# Reading a nanobody's contacts with a Campylobacter carrier domain

The target is a carrier domain-containing protein from Campylobacter sputorum, and the binder is a nanobody.

Target sequence: MDKKIADIVINCLDETVQNYTDLTLKADENTIIFGENGALDSLALVALISEIESEISNKFNKDIILASEKAMSMKNSPFLNVKSLSKFIYEEMNESNGN

Starting nanobody sequence: QVQLVESGGGLVQPGGSLRLSCAASGSTFSGKWHGWYRQAPGKQRELVAHIDNDGRTIYADSVKGRFTISRDNAKNTVYLQMNSLKPEDTAVYYCNEVDDDEFLLIFFRGILYGSWGQGTQVTVSS

Co-folded model of the target and the binder:
């Protein structure tokens, strides 16, 4: 599960970087996504989030919302890097199925 | 004072096409981001398409391949070409002008930041 989520994030990020930036990079768990030294600006970030939500829906039949007030209010941004975003996605998938 | 005026809405049969226009005045148009949003009765306003000041675009999944956003900086006008229209596309369509900061906040906080037009009704019905 966690590796599948990280792979989805990496694949979506590589596509978003190719489509929305002039950067040449191959993403990994430590790739900085948004913020200082991040690969993406605001438009590209929203595009990435939309693609990830779609992939999660397709592959796991779960509808999660990553662009939320919760995400904005977190002390440590889930959109900092691939690892933090993957962790946030995992938590959101399990909250929708929580007791 | 930024003013946005939408036009081009109307009644169309399923499978038809419409082109919406949004004329802007009172702004430094080319340096701003522009978008189209829609709101069906009883629903939240949702993104349809957005274009940044460099011409990069995003689309809602429900309209990808059918709708195209574009803009003409010389005319201070943004457009939405809508093809293969479906009944679920029925809504009031709103034009939006924002800075990049304001764009992100619309999605994360659900607050209507930036400047907005009065809306134009699109009805897709047989």
């Amino acid at each position: 599960m966690d590796k599948k989520i990280a792979d989805i994030v990496i694949n979506c990020l590589d596509e978003t970087v190719q489509n929305y930036t002039d950067l040449t990079l191959k993403a990994d768990e430590n790739t900085i996504i948004f913020g200082e030294n991040g690969a993406l600006d605001s438009l590209a970030l929203v595009a990435l989030i939309s693609e990830i939500e779609s992939e999660i829906s397709n592959k796991f039949n779960k509808d999660i919302i990553l662009a939320s007030e919760k995400a904005m209010s977190m002390k440590n941004s889930p959109f900092l890097n691939v690892k933090s975003l993957s962790k946030f996605i995992y938590e959101e998938m399990n909250e929708s199925n929580g007791n | 004072q930024v003013q946005l005026v939408e036009s081009g809405g109307g009644l169309v049969q399923p499978g038809g096409s419409l082109r919406l226009s949004c004329a802007a005045s009172g702004s430094t148009f080319s340096g701003k981001w522009h978008g189209w949003y829609r709101q069906a009765p009883g629903k939240q306003r949702e993104l349809v398409a957005h274009i940044d000041n460099d011409g990069r675009t995003i689309y809602a999944d429900s309209v990808k391949g059918r709708f195209t956003i574009s803009r003409d900086n010389a005319k201070n006008t943004v457009y939405l070409q809508m093809n293969s229209l479906k009944p679920e596309d029925t809504a009031v369509y709103y034009c939006n002008e924002v800075d990049d900061d304001e764009f992100l906040l619309i999605f994360f906080r659900g607050i209507l930041y930036g400047s907005w037009g009065q809306g134009t009704q699109v009805t897709v019905s047989s």

All structures and binding outcomes here are computed, and nothing has been measured. Residues are numbered sequentially along each chain as shown.

## CDR3 and CDR1

The first mutant carries F107Y, in the nanobody's CDR3. Predicted binding to the target after this substitution is much improved. In the starting design, Phe107 rests against the target's Val46. Tyr107 keeps that contact and adds Ala67, while the binder's Arg109 gains packing against the target's Glu69. Tyrosine keeps the aromatic ring and is slightly larger, which may help it touch both residues. F107Y is carried forward, so this mutant is now the baseline.

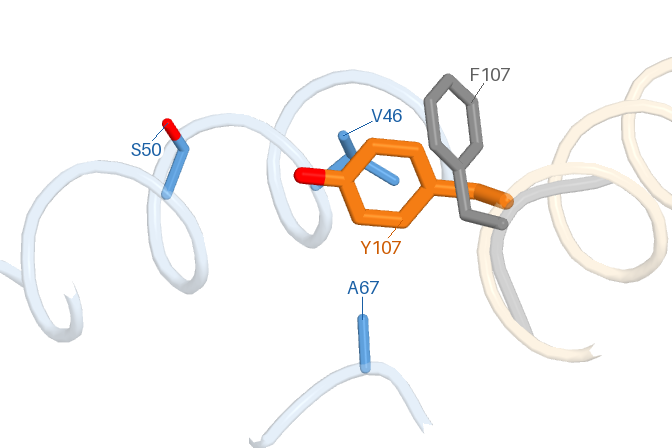
F107Y in close-up, with the old side chain in gray, the new one in orange and the target's Val46, Ser50 and Ala67 in blue. Only one of the repeated predictions is pictured each time, with dashes for its possible hydrogen bonds; only those that persist from model to model count as bonds in the text.

Next comes G31L, in CDR1. It leaves the nanobody an equally good binder, as far as the prediction can tell. Gly31 has no steady contact with the target, and neither does Leu31. A greasy side chain can only help where it has something to rest against, and here the model shows nothing within reach. The substitution is not kept.

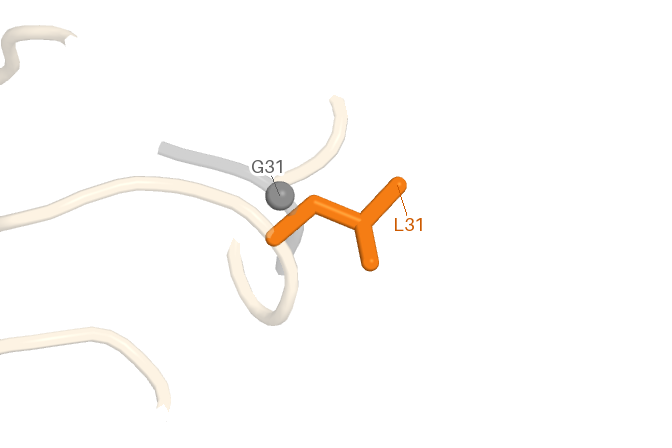
G31L in close-up, where no target residue is close enough to be drawn.

F108L changes another CDR3 residue. What it does, basically, is reduce predicted binding. In the baseline, Phe108 packs against the target's Ile49, Ala67, Ser68, Ala71, Met72 and Phe79, and its backbone hydrogen-bonds with the backbone of Glu69. Leu108 keeps only Ala67, Met72 and Phe79. Around it, Arg109 loses its salt bridge and packing with Glu69, though Tyr107 picks up a contact with Ile49. The likely reason is that leucine, smaller and not aromatic, fills this greasy site less completely. The baseline stays as it was.

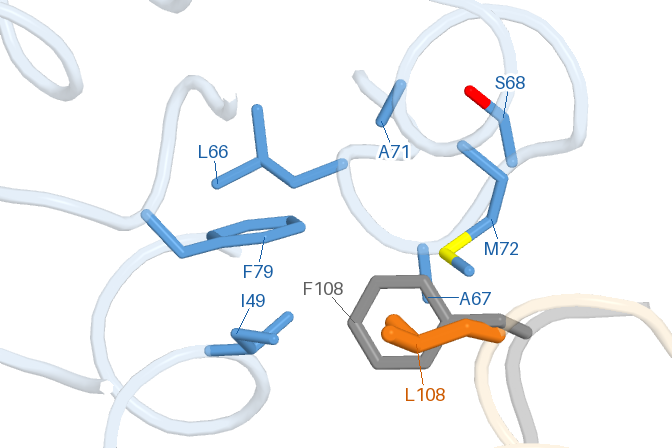
F108L in close-up, with the target's Ile49, Leu66, Ala67, Ser68, Ala71, Met72 and Phe79.

D100E, also in CDR3, lengthens an acidic side chain without changing its charge. With it, the binder may well bind the target more avidly, according to the prediction. Asp100 makes only marginal contact with the target's Ser42. Glu100 packs against Ser42 and hydrogen-bonds to both its side chain and its backbone. It also comes near Asp41, a like charge that would normally be unwelcome. The extra length probably lets the acid reach Ser42, and those bonds may outweigh the repulsion. D100E joins F107Y in the new baseline.

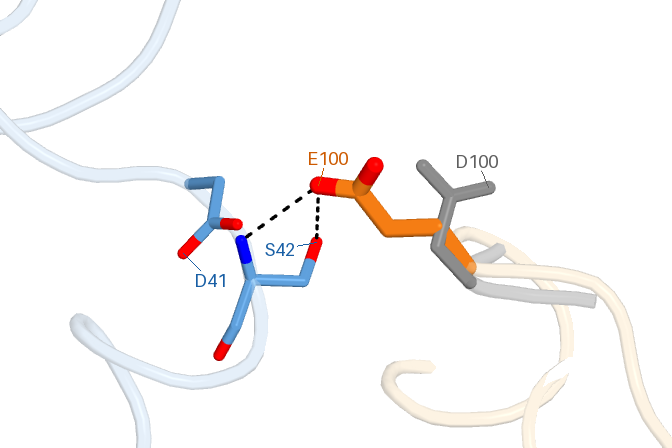
D100E in close-up, with the target's Asp41 and Ser42.

## CDR2 and the tryptophan of CDR1

R56I swaps a charged CDR2 side chain for a greasy one. As a result, predicted affinity falls sharply. Arg56 forms a salt bridge with the target's Asp41, and its side chain hydrogen-bonds to the backbone of Tyr20. Ile56 packs against Leu43 instead, and the neighboring Thr57 loses its own backbone hydrogen bond to Tyr20. Isoleucine has neither the charge nor the polar groups to replace what arginine does, which plausibly explains the drop. Arg56 stays.

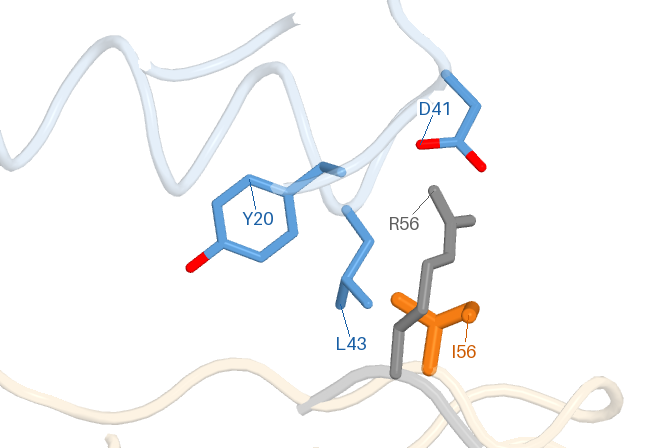
R56I in close-up, with the target's Tyr20, Asp41 and Leu43.

I58N puts a polar side chain at another CDR2 position. Predicted binding to the target after the change is far weaker. Ile58 sits against the target's Tyr20, Leu43 and Val46. For the mutant, the modelling offers no placement that can be trusted, so its contacts can't be compared one by one. Asparagine is polar where its neighbors are mostly greasy, and that mismatch is a reasonable suspect. The baseline keeps Ile58.

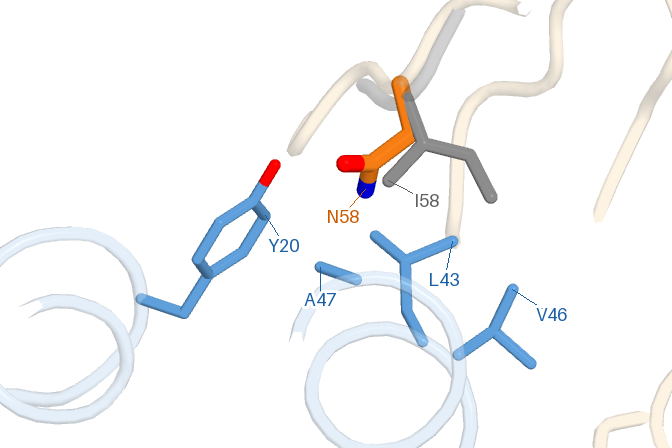
I58N laid onto the earlier design's pose, with the target's Tyr20, Leu43, Val46 and Ala47.

W33I returns to CDR1, replacing a large aromatic residue with a smaller greasy one. It leaves the nanobody a much weaker binder, the model predicts. Trp33 packs against the target's Ser42 and Leu43, whereas Ile33 holds no steady contact. The backbone hydrogen bond between Phe108 and the target's Glu69 disappears too, while Arg56 gains packing on Tyr20. Isoleucine is greasy enough but probably too small to do tryptophan's job here. Trp33 remains.

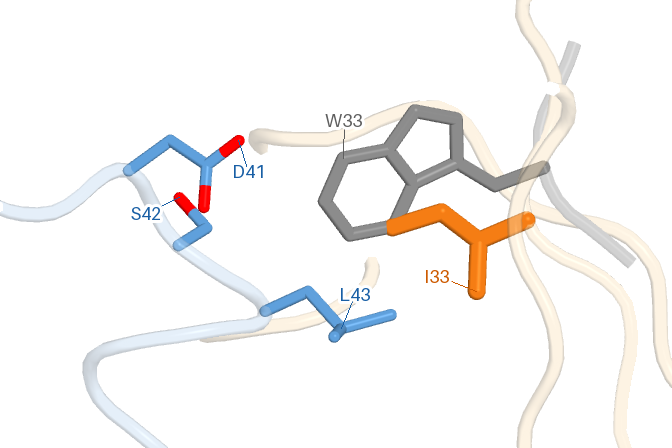
W33I in close-up, with the target's Asp41, Ser42 and Leu43.

## Along CDR3

L104W makes a greasy CDR3 side chain much bulkier. What it does, basically, is cut predicted binding severely. Leu104 touches the target's Phe34 and Ser42. Trp104 keeps both and adds Leu45 and Met72, and Arg56 gains packing on Leu43. Against those gains, Phe108 loses its backbone hydrogen bond with Glu69. That one loss hardly seems enough to account for so large a drop, so the contacts leave this result mostly unexplained. Leu104 stays in the baseline.

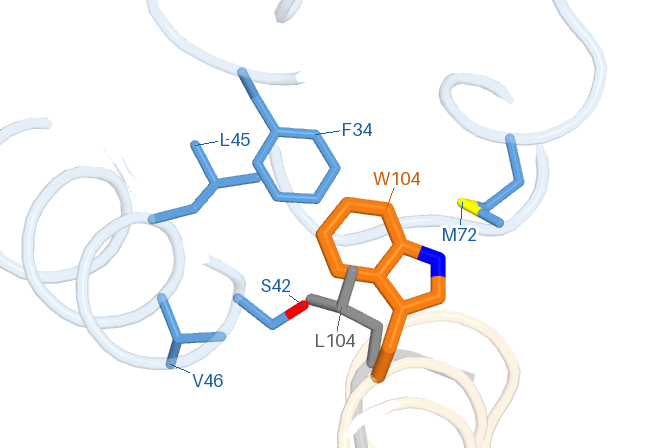
L104W in close-up, with the target's Phe34, Ser42, Leu45, Val46 and Met72.

E100R reverses the charge at a position already changed once. With it, the binder may well bind the target far less avidly, by the model's estimate. Glu100's packing and hydrogen bonds with Ser42 give way to a marginal touch. Arg109 also loses its salt bridge and packing with the target's Glu69. On charge alone, arginine near Asp41 might look attractive, but no salt bridge forms in the model. Losing the bonds to Ser42 probably matters more. Glu100 is kept.

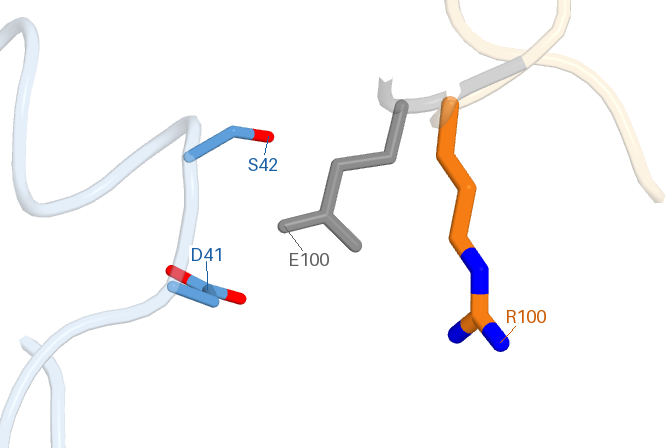
E100R in close-up, with the target's Asp41 and Ser42.

Y107L tests a greasy residue without a ring at the first position changed. As a result, predicted affinity decreases. Tyr107 packs against the target's Val46 and Ala67, but Leu107 holds on to Val46 alone. Phenylalanine at this position also touched Val46 without Ala67, and it too was predicted to bind less well than tyrosine. The contact with Ala67 may therefore be part of tyrosine's advantage. The baseline keeps Tyr107.

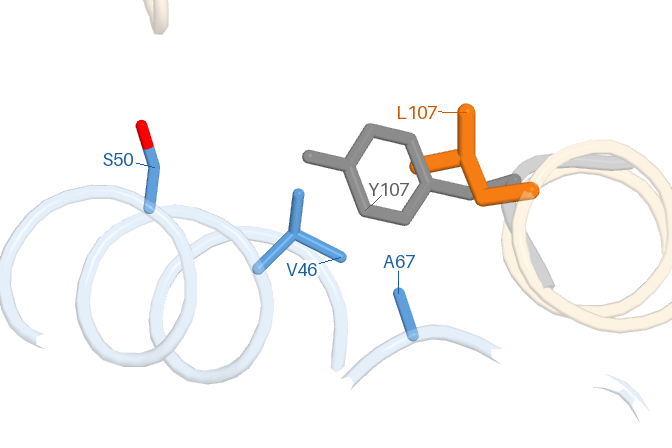
Y107L in close-up, with the target's Val46, Ser50 and Ala67.

R109G removes a charged side chain from CDR3 altogether. Predicted binding to the target afterwards is much reduced. Arg109 packs against the target's Glu69 and Met72 and forms a salt bridge with Glu69, while Gly109 only grazes Glu69. Glu100 also loses its packing and hydrogen bonds with Ser42. New packing of Arg56 on Leu43 and a new salt bridge from the binder's Lys64 to the target's Glu51 don't appear to compensate. With no side chain, glycine can't offer the positive charge that Glu69 pairs with, a likely part of the loss. Arg109 stays.

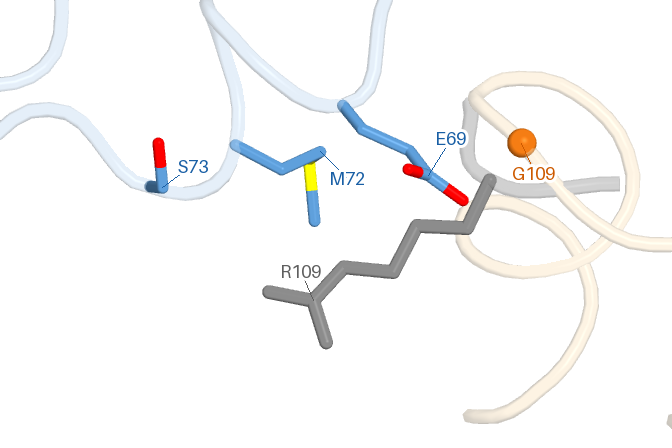
R109G in close-up, with the target's Glu69, Met72 and Ser73.

F108V tries a still smaller greasy residue where leucine was tested earlier. It leaves the nanobody a far weaker binder, again by prediction. Val108 reaches Ala67, Ser68 and Met72 but gives up Phe108's contacts with Ile49 and Phe79, along with the backbone hydrogen bond to Glu69. Glu100 loses its hold on Ser42 as well, though Leu104 gains Met72 and Arg56 gains Leu43. As with leucine, the shortfall in size probably leaves the site poorly filled. The baseline is unchanged.

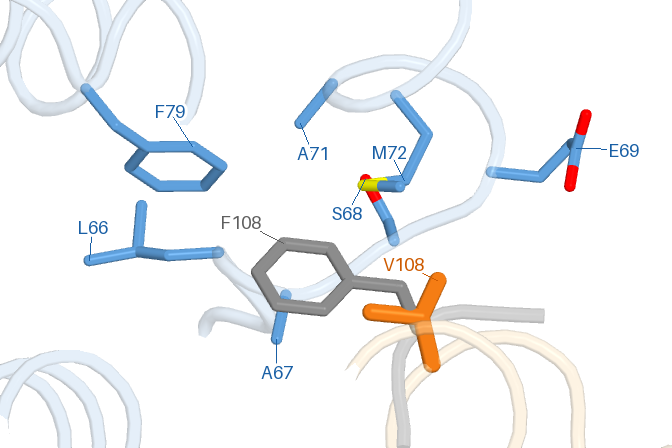
F108V in close-up, with the target's Leu66, Ala67, Ser68, Glu69, Ala71, Met72 and Phe79.

F103L replaces another CDR3 phenylalanine. What it does, basically, is reduce predicted binding by a wide margin. Phe103 packs against the target's Ser42, Leu43 and Val46. Leu103 keeps Leu43 and Val46 but loses Ser42, and Arg56 gains packing on Leu43. The loss of the aromatic ring may matter, but the contact changes are small beside the size of the predicted drop. Phe103 is retained.

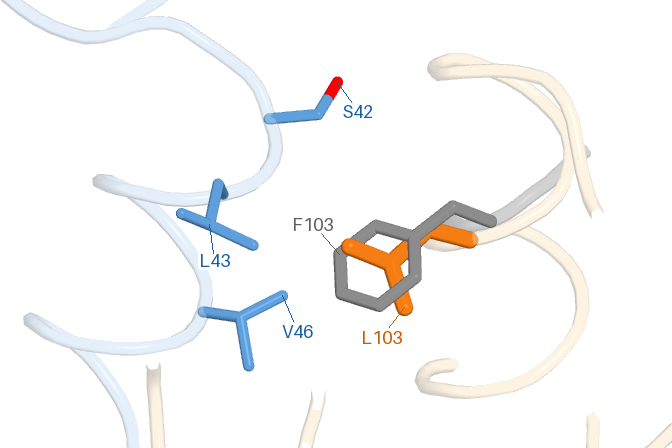
F103L in close-up, with the target's Ser42, Leu43 and Val46.

## CDR2 and CDR3 together

R56Q returns to CDR2 with a side chain that is polar but neutral. With it, the binder may well bind the target less avidly, the prediction suggests. Gln56 still hydrogen-bonds to the backbone of Tyr20, as Arg56 does, but the salt bridge with Asp41 is gone. Thr57 again loses its backbone hydrogen bond to Tyr20. A neutral side chain can't pair with Asp41's charge, which probably contributes. The predicted loss is smaller than with isoleucine, which kept neither of arginine's polar contacts. Arg56 stays.

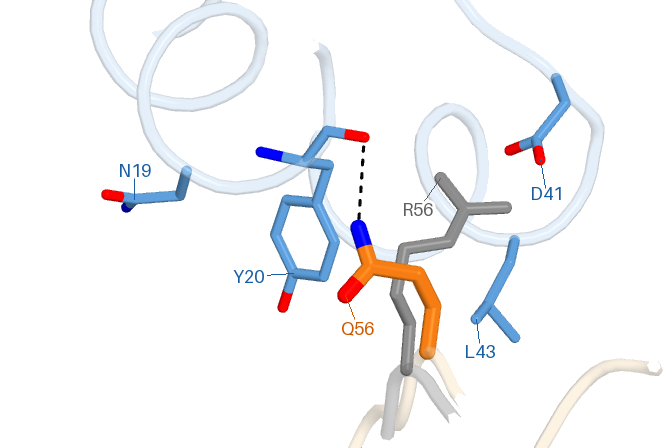
R56Q in close-up, with the target's Asn19, Tyr20, Asp41 and Leu43.

Y107D places a small, negatively charged residue in CDR3. As a result, predicted affinity drops steeply. Tyr107 has Val46 and Ala67 for neighbors, both greasy. The modelling gives no reliable position for the mutant, so its own contacts stay unknown. A charge has little to gain beside such residues, which likely counts against aspartate. Tyr107 remains in the baseline.

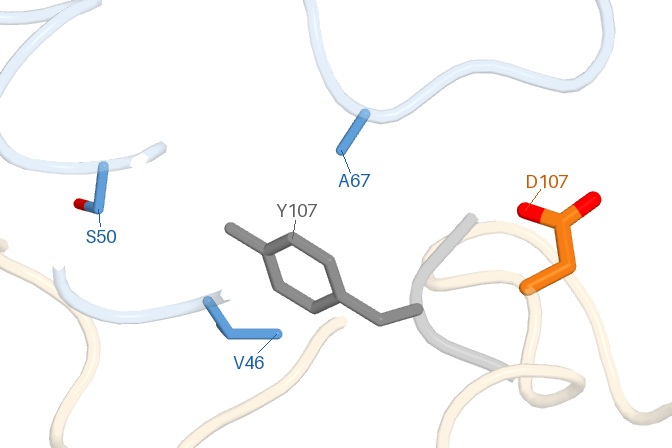
Y107D laid onto the earlier design's pose, with the target's Val46, Ser50 and Ala67.

I58F revisits a CDR2 position, this time with a larger, aromatic and still greasy side chain. Predicted binding to the target after the substitution is improved. Phe58 keeps Ile58's packing on Leu43 and Val46, gives up Tyr20, and adds Ala47 and Ser50. Arg56 loses its salt bridge with Asp41 in this model, yet the prediction still favors the change. The bigger ring probably covers more of this mostly greasy patch. I58F is carried forward, alongside F107Y and D100E.

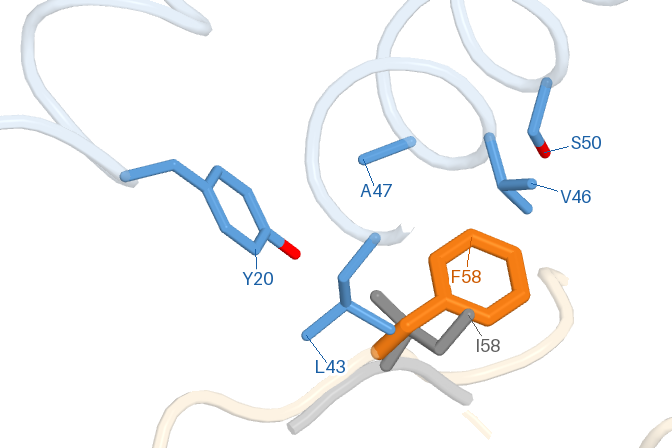
I58F in close-up, with the target's Tyr20, Leu43, Val46, Ala47 and Ser50.

F108D sets a negative charge where Phe108 sits in CDR3. It leaves the nanobody a far weaker binder, according to the prediction. Phe108 packs among Ile49, Ala67, Ser68, Ala71, Met72 and Phe79 and shares a backbone hydrogen bond with Glu69. No dependable pose emerges for the mutant. A charged side chain is a poor match for so greasy a site, and the target's Glu69 nearby carries the same charge. The substitution is dropped.

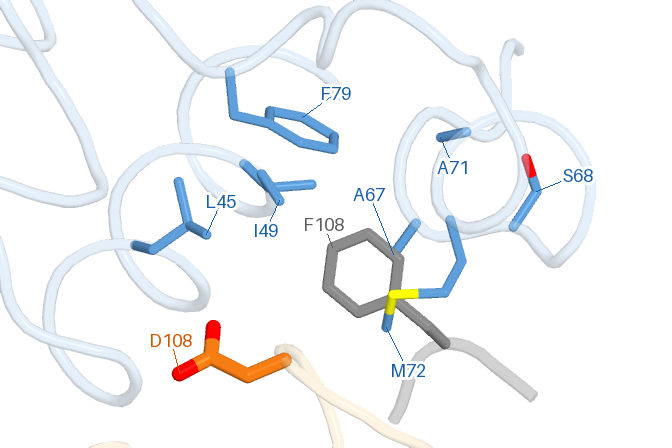
F108D laid onto the earlier design's pose, with the target's Leu45, Ile49, Ala67, Ser68, Ala71, Met72 and Phe79.

The best design overall is therefore the nanobody with F107Y, D100E and I58F, predicted to bind far better than the starting one.

Best nanobody sequence: QVQLVESGGGLVQPGGSLRLSCAASGSTFSGKWHGWYRQAPGKQRELVAHIDNDGRTFYADSVKGRFTISRDNAKNTVYLQMNSLKPEDTAVYYCNEVDEDEFLLIYFRGILYGSWGQGTQVTVSS

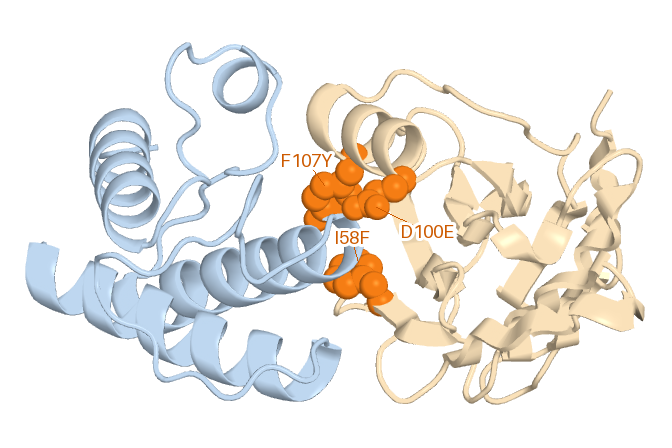
The whole complex, with the target in pale blue, the nanobody in pale orange and the changed side chains Phe58, Glu100 and Tyr107 as orange spheres.

## What this target wants from a binder

The predictions favor a binder that covers the target's greasy surface with large side chains and holds its edges with a few well-placed polar ones. Position 108 shows this most consistently. Phenylalanine suits the site around Ile49, Ala67, Met72 and Phe79, while leucine, valine and aspartate all do worse. Position 103 also favors phenylalanine over leucine, and position 33 favors tryptophan over isoleucine.

Size isn't a universal answer. Phenylalanine beats isoleucine at position 58, where asparagine fares badly, but tryptophan at position 104 is predicted to hurt despite its added contacts. Leucine is the better choice there. At position 107, tyrosine is favored over phenylalanine, leucine and aspartate, so an aromatic ring alone is not enough.

Among the polar positions, 100 favors glutamate, which can hydrogen-bond to Ser42. Aspartate seems too short, and arginine loses those bonds. Arginine at 109 pairs with Glu69, and removing its side chain is costly in the predictions. Arginine at 56 is favored over glutamine and isoleucine, though those comparisons were made before I58F. Its salt bridge with Asp41 is absent from the best design, so its bond to Tyr20's backbone may matter as much.

What to avoid, then, is a small or charged residue at 108, a polar one at 58, and a charge at 107. Position 31 makes no steady contact, and filling it with leucine is predicted to gain nothing.